# Side-chain changes in a nanobody designed against a VapC toxin

The starting design is a 122-residue nanobody (VHH) that sits against a largely helical surface of its target, a bacterial VapC family toxin from a type II toxin-antitoxin system. All structures here are computed, and every effect on binding is a prediction drawn from them.

Target sequence: MNRVVLLDTGIIGLITNPKRAPESLACNCWLQTLIKAGIRVILPEIADYEVRRELLRANKIKGIKRLDELANSIEYLAITTDAMRKAALFWAQARQQGQII

Starting design: QLQLVESGGGLVQAGGSLRLSCTASGFGLRMGWFRQGPGKEREFVASIAWLTGRTYYADSVKGRFTISRDNAKNTLYLQMNSLKSEDTAVYYCATPALLVVDYDDPDEYDYWGKGTRVTVSS

In silico complex, binder last:
């Protein structure tokens, strides 16, 4: 229970996609394996905002509903000074180690 | 592959109680219970968001049925109290492959157990 995965906008886009495309199915399967392994999967509020803005802009009503369900289904990292500083650290670490998807 | 196995069904008198279990080889973000009575389509009973524990119930079972989960045992439960003859059905646990919005729509669920039969006698 000591590993943390912060979802980025690309991954959130695949998770919330209503179509049964192979990429979306694989991404959902990957998410389930993280949960089964006890890894903390976190939705950062800034990523929620970025995806939500695009879904609203494109009038993707089903996508918005799915994003709401995701936000209610996993741990949510609200915007605070401490949270934003932690998110910056995690992003820097991930880029130094390559993308974790 | 994800496998779901229900157990705990049986014959019970009206007004009685029964607890169903569903063991799973993995978990989705949502798990649900559905039922199918004779000559009917599958209908929603209850669902639970796995990580948060948030629950939803069909109006016909609110106050009588309780969905819950035990992370340590990888088990989903449905506690059924004050059973009525109209609760007679095959009960299924299910989980979607994708993030679902319509938690009460069986077409949104991709993995299903074989079901366990509950018969409520008068």
């Amino acid at each position: 229970m000591n590993r943390v995965v912060l979802l980025d906008t690309g991954i959130i886009g695949l998770i919330t996609n209503p179509k049964r495309a192979p990429e979306s199915l694989a991404c959902n399967c990957w998410l389930q394996t993280l949960i089964k392994a006890g890894i903390r999967v976190i939705l950062p509020e800034i990523a929620d905002y970025e995806v939500r803005r695009e879904l609203l802009r494109a009038n993707k009503i089903k996508g918005i509903k799915r994003l709401d369900e995701l936000a209610n289904s996993i741990e949510y990292l609200a915007i605070t000074t401490d949270a934003m500083r932690k998110a910056a650290l995690f992003w820097a670490q991930a880029r130094q180690q390559g993308q974790i998807i | 592959q994800l496998q779901l196995v229900e157990s705990g069904g049986g014959l019970v008198q009206a007004g009685g109680s029964l607890r169903l279990s569903c063991t799973a080889s993995g978990f989705g973000l949502r798990m649900g219970w559905f039922r199918q009575g004779p000559g009917k389509e599958r209908e929603f009973v209850a669902s639970i968001a796995w990580l948060t524990g948030r629950t939803y119930y069909a109006d016909s079972v609110k106050g009588r049925f309780t969905i819950s989960r035990d992370n340590a045992k990888n088990t989903l439960y449905l506690q059924m109290n004050s059973l009525k003859s109209e609760d007679t059905a095959v009960y299924y646990c299910a989980t979607p492959a994708l993030l679902v919005v319509d938690y009460d729509d069986p077409d949104e669920y991709d993995y299903w157990g074989k079901g366990t039969r509950v018969t409520v006698s008068s």

Numbering is sequential along each chain and follows no antibody scheme. Residues belong to the binder unless introduced as the target's.

L98 rests on target R20, S24, L25 and N28, L99 on target I15, R66, E69 and L70, and V101 on target K65 and R66. L29, L51 and T52 gather around target S73. Salt bridges join R30 to target E69, E108 to target R66, and D110 to target R20. Each variant is made from and compared with the working design, the best so far.

## 1. T52S, L98G and D107E

T52 lies on target S73, L98 covers target R20, S24, L25 and N28, and D107 grazes target R20. It would seem that these changes leave predicted affinity lower. The variant cannot be placed reliably on the target. Losing leucine's broad packing is a plausible cause, though no change is isolated.

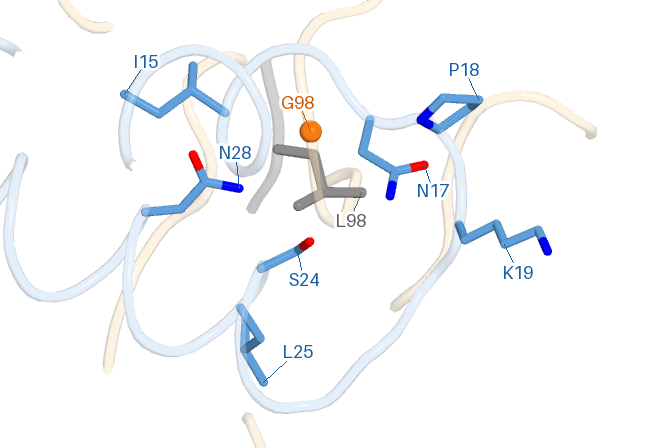
L98G is shown with the old side chain in gray, the new residue in orange and target residues, including S24, L25 and N28, in blue. These views use one predicted model apiece and draw its polar contacts as dashes; some don't hold up in repeat predictions, and the text doesn't count them.

## 2. L51H

L51 contacts target S73 and I74. In modelled binding, L51H puts the binder on par with the working design, and it is not kept. Histidine only brushes target S73, and the pose shifts. Backbone hydrogen bonds to target K36 and R66 disappear, perhaps offset by new contacts such as a hydrogen bond from Y56 to target N72.

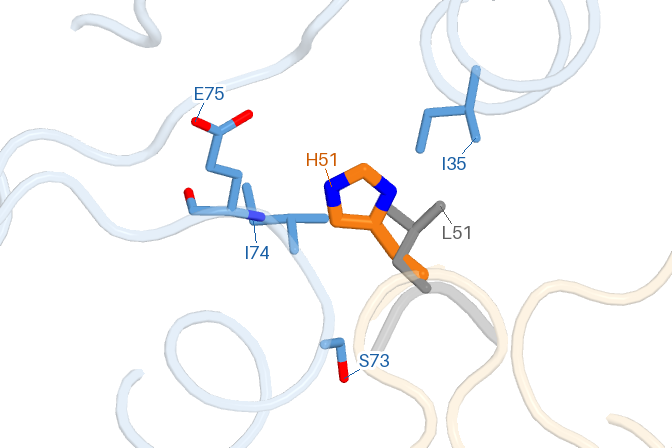
L51H is shown with target I35, S73, I74 and E75.

## 3. V101A

V101 leans on target K65 and R66. Given V101A, the variant is expected to far surpass the working design in binding, and it takes over that role. Alanine keeps both contacts and adds target K62, while L99 reaches target T16, and R30 and V100 pack against target E69. Removing valine's branch beside the backbone may let the loop settle more comfortably against this helix.

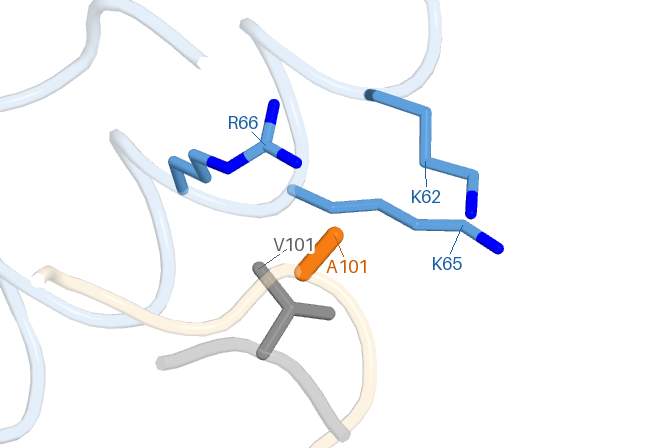
V101A is shown with target K62, K65 and R66.

## 4. G28T, L99W and V100K

G28 skims target Q32, L99 nestles among target I15, T16, R66, E69 and L70, and V100 meets target E69. The computed verdict is a severely impaired binder. No dependable pose emerges. Tryptophan may be too large for the leucine's site, and lysine may be repelled by nearby positive charges, but their effects cannot be separated.

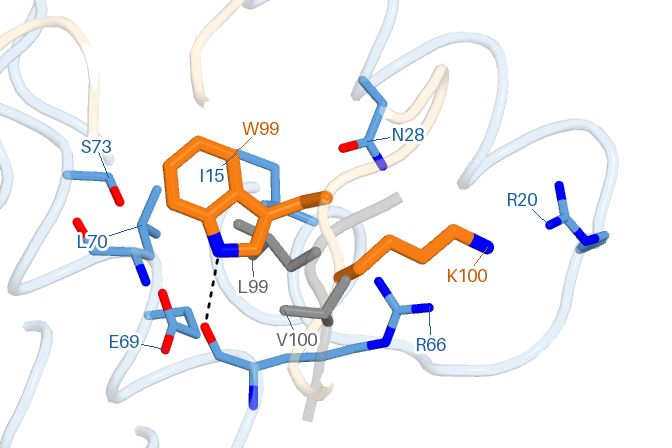
L99W and V100K are shown with target I15, R66, E69 and L70.

## 5. V100P

V100 rests against target E69. The V100P variant is predicted to bind worse. Proline packs against target I15, R66, E69 and L70, with backbone hydrogen bonds to target R20 and R66, while L99 loses target T16 and E69. In this background, proline seems to intrude on the site that leucine already fills.

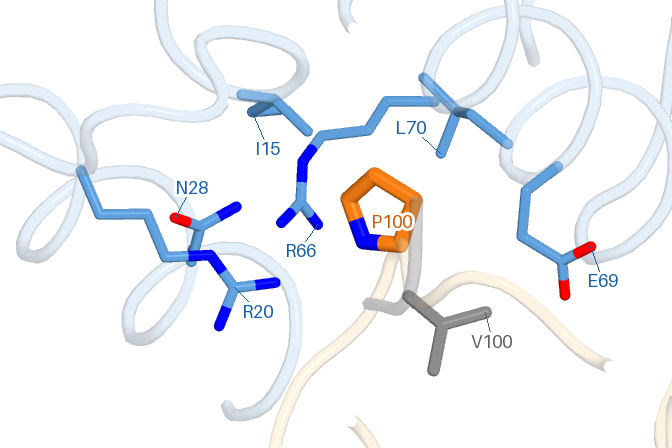
V100P is shown with target I15, R20, R66, E69 and L70, the old binder overlaid on the new pose.

## 6. A97E

A97 makes only glancing contact with target R20 and N28. A97E weakens predicted binding. Glutamate forms a backbone hydrogen bond to target Q32 but no salt bridge, and L99 lets go of target I15 and T16. The loop apparently gives up hydrophobic packing without finding a partner for the new charge.

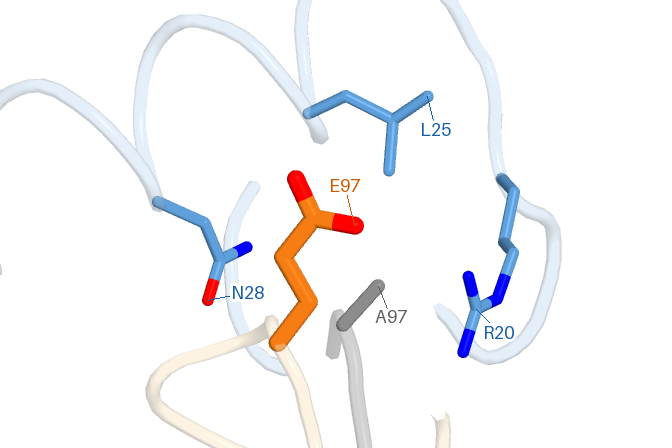
A97E is shown with target R20, L25 and N28.

## 7. R30H, T52S and L99V

R30 pairs with target E69, and T52 hydrogen-bonds to the backbone of target N72 while touching target S73 and I74. L99 occupies its site around target I15 and L70. The changes appear to leave predicted affinity where it was, and they are not kept. H30 and S52 make scant contact, but valine retains most of leucine's partners. New links from the V99 backbone to target N28, and from E108 to target R20 and K62, may compensate.

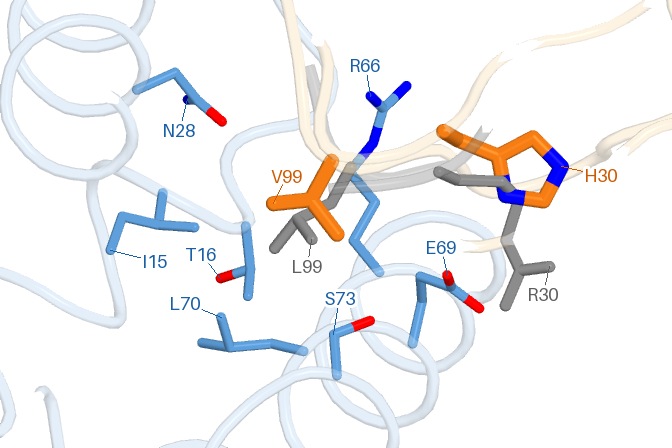
L99V and R30H are shown with target I15, N28, R66, E69 and L70.

## 8. L29H

L29 lies against target S73. L29H is predicted to make the binder far inferior to the working design. With no trustworthy pose, the cause is uncertain. A polar ring may fit poorly where leucine supports the interface or its own loop.

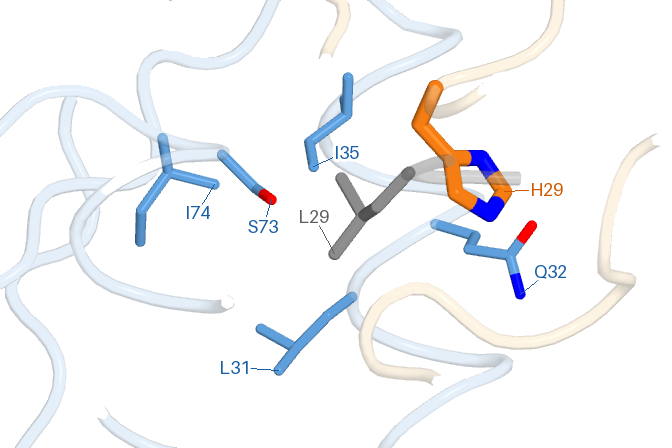
L29H is shown with target L31, Q32, I35, S73 and I74.

## 9. A49L, A97E and V100P

A49 scarcely reaches target N72 and S73, A97 grazes target R20 and N28, and V100 contacts target E69. With these changes, the variant is expected to surpass the working design in binding, and all three are carried forward. L49 packs against target N72, E97 forms a salt bridge with target R20, and P100 stays on target E69. A97E and V100P were each unfavorable alone, so the combination probably supports a loop arrangement that neither reaches singly.

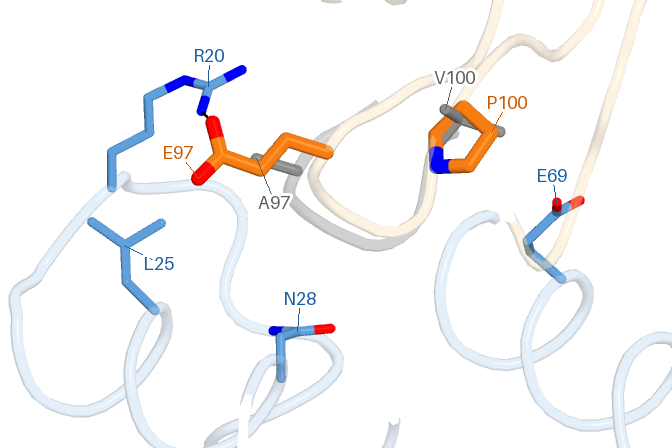
V100P and A97E are shown with target R20, L25, N28 and E69.

## 10. R30Y

R30 forms a salt bridge with target E69. For R30Y, the modelled verdict is a greatly impaired binder. Tyrosine hardly meets that glutamate, T52 loses its hydrogen bond to target N72, and L99 and P100 lose target I15 and E69, respectively. Histidine was tolerated here in variant 7, so the bulkier ring, or the altered background, probably matters beyond the lost charge.

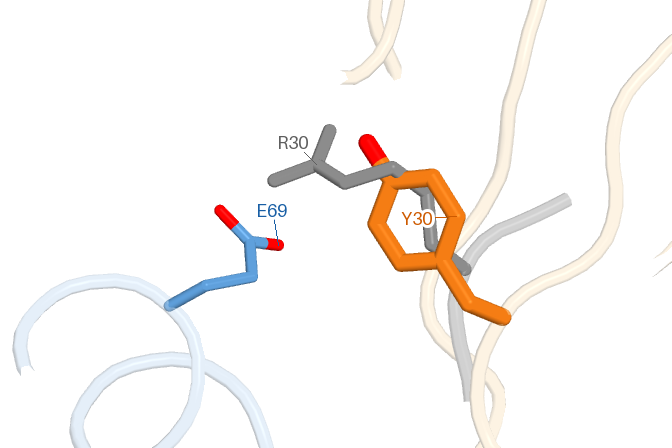
R30Y is shown with target E69.

## 11. P100V

P100 sits on target E69, and this change restores the original residue. The P100V variant is predicted to bind much worse. The pose shifts, valine moves onto target I15, R66 and L70, and L98 leaves target R20 and L25. With L49 and E97 present, proline's constrained backbone seems to keep the loop in register.

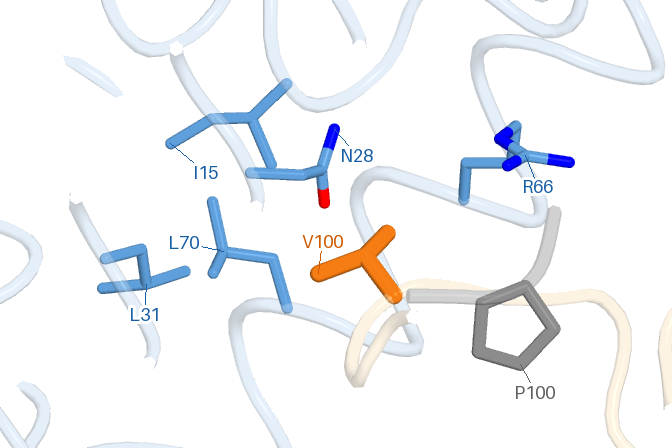
P100V is shown with target I15, R66 and L70, the old binder overlaid on the new pose.

## 12. D102Y

D102 makes a salt bridge with target K65. D102Y has no appreciable effect on computed binding and is not kept. Tyrosine lies along target K62 and K65, and L99 regains target R66. Packing against the lysines' hydrocarbon stems may replace the charge pair.

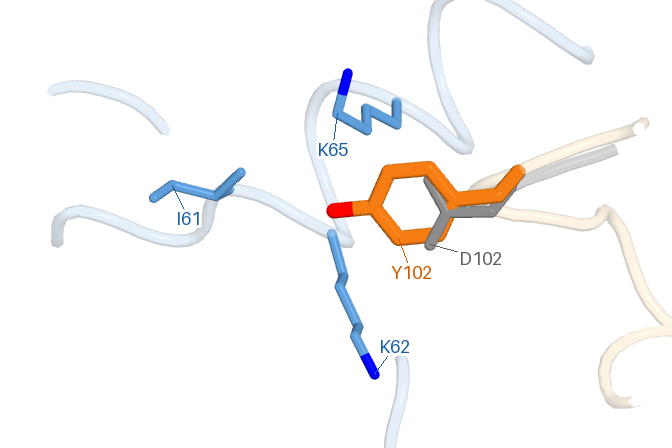
D102Y is shown with target I61, K62 and K65.

## 13. A101Y

A101 touches target K62, K65 and R66. It would seem that A101Y leaves predicted affinity about unchanged, so alanine stays. Tyrosine contacts the same residues. Tolerance of so large a ring suggests that valine's drawback here was its branched shape more than its size.

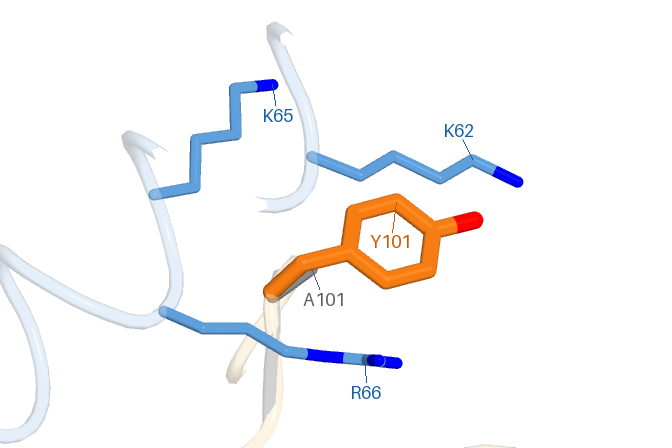
A101Y is shown with target K62, K65 and R66.

## 14. L49V

L49 packs against target N72. In modelled binding, L49V makes the binder inferior to the working design. Valine contacts target S73 instead, and T52 loses both its packing there and its hydrogen bond to the backbone of target N72. Leucine's longer reach likely helps align this edge of the interface.

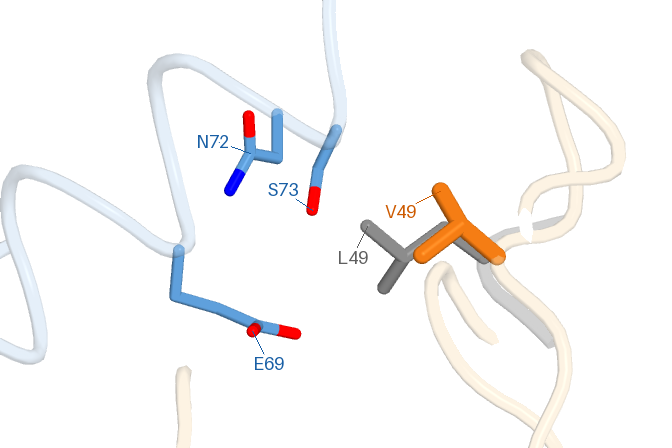
L49V is shown with target E69, N72 and S73.

## 15. P100M

P100 contacts target E69. Given P100M, the variant is expected to fall far short of the working design in binding. Methionine spreads over target I15, N28, R66, E69 and L70, while L99 loses target I15 and E69. As with valine, residue 100 appears to compete for its neighbor's site, so its extra contacts come at a cost.

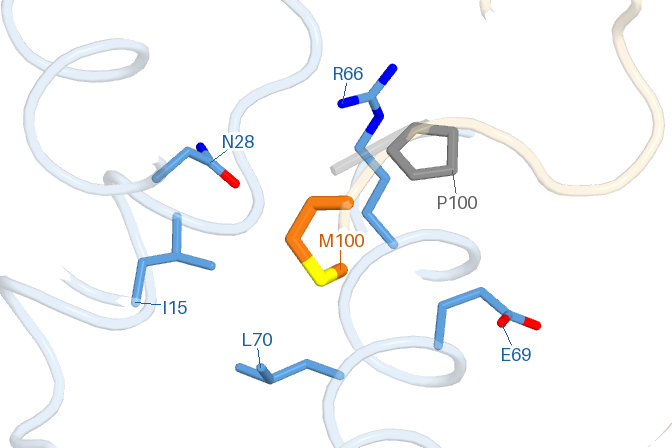
P100M is shown with target I15, N28, R66, E69 and L70, the old binder overlaid on the new pose.

## 16. D102S

D102 pairs with target K65. The predicted verdict on D102S is an equivalent binder, and aspartate stays. Serine has no lasting contact with the target, while L99 picks up target T16 and R66. The salt bridge probably contributes little, as is common for charge pairs open to water.

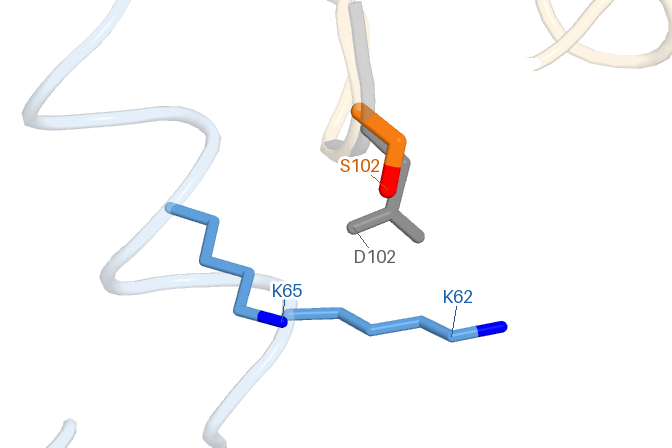
D102S is shown with target K62 and K65.

## 17. G28T

G28 has no persistent contact with the target. G28T improves predicted binding and is carried forward. Threonine has no such contact either, so the interface does not explain the gain. Replacing a flexible glycine might steady the loop bearing L29 and R30.

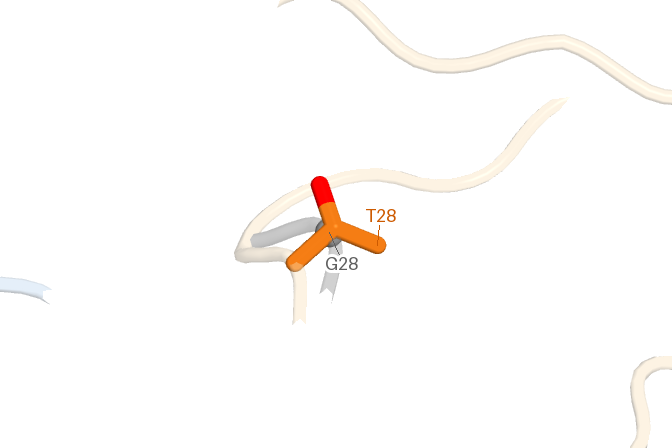
G28T is shown with no target residue near enough to draw.

## 18. Y56L, L99H and P100M

Y56 brushes target N72, L99 rests on target I15, E69 and L70, and P100 meets target E69. It would seem that these changes leave predicted affinity far lower. No reliable pose is found. P100M was already very unfavorable alone, and a polar histidine facing target I15 and L70 may add to the damage.

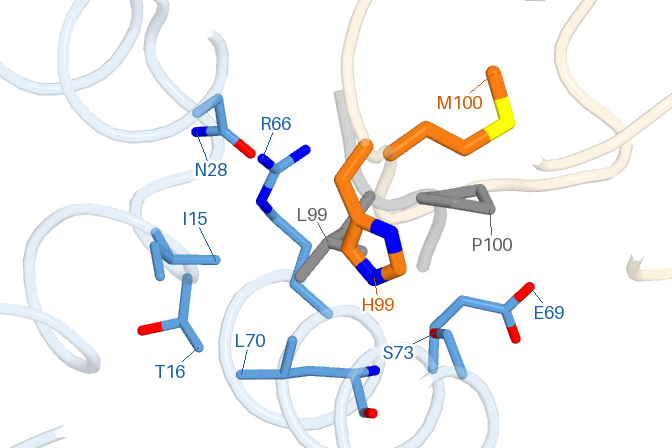
L99H and P100M are shown with target I15, R66, E69 and L70.

## The final design and what the target favors

The best design overall is variant 17, which carries G28T, A49L, A97E, V100P and V101A. It is predicted to bind far better than the start, and its interface is modelled with confidence.

Final design: QLQLVESGGGLVQAGGSLRLSCTASGFTLRMGWFRQGPGKEREFVASILWLTGRTYYADSVKGRFTISRDNAKNTLYLQMNSLKSEDTAVYYCATPELLPADYDDPDEYDYWGKGTRVTVSS

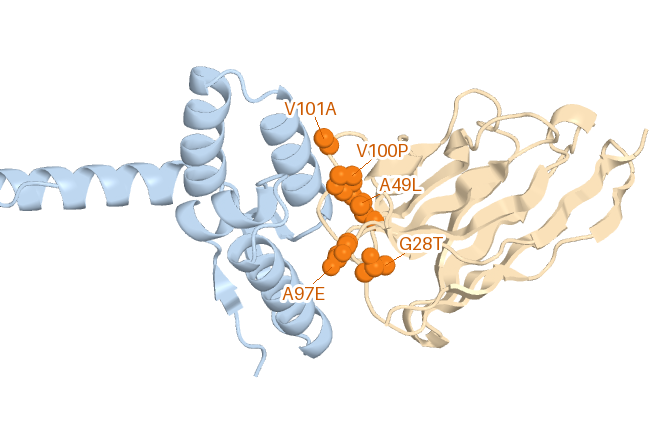
The final complex is shown with the target in pale blue, the binder in pale orange and side chains that differ from the start as orange spheres.

The predictions favor aliphatic side chains at the center of the interface: L98 against target R20, L25 and N28, and L99 against target I15, E69 and L70. Around target N72 and S73, they favor leucines at 29 and 49, with T52 hydrogen-bonding to the target backbone. Complementary charges flank this packing, with R30 facing target E69, and E97 and D110 facing target R20.

Loop shape appears to matter as much as contact. The models favor threonine over glycine at 28, alanine or tyrosine at 101, and proline at 100 when L49 and E97 accompany it. Position 102 accepts aspartate, serine or tyrosine.

The predictions argue against histidine at 29, tyrosine at 30, valine at 49 or 101, and any arrangement that pushes residue 100 into the site of L99. Glycine at 98 and tryptophan or histidine at 99 are also suspect, although each was tried only alongside other changes.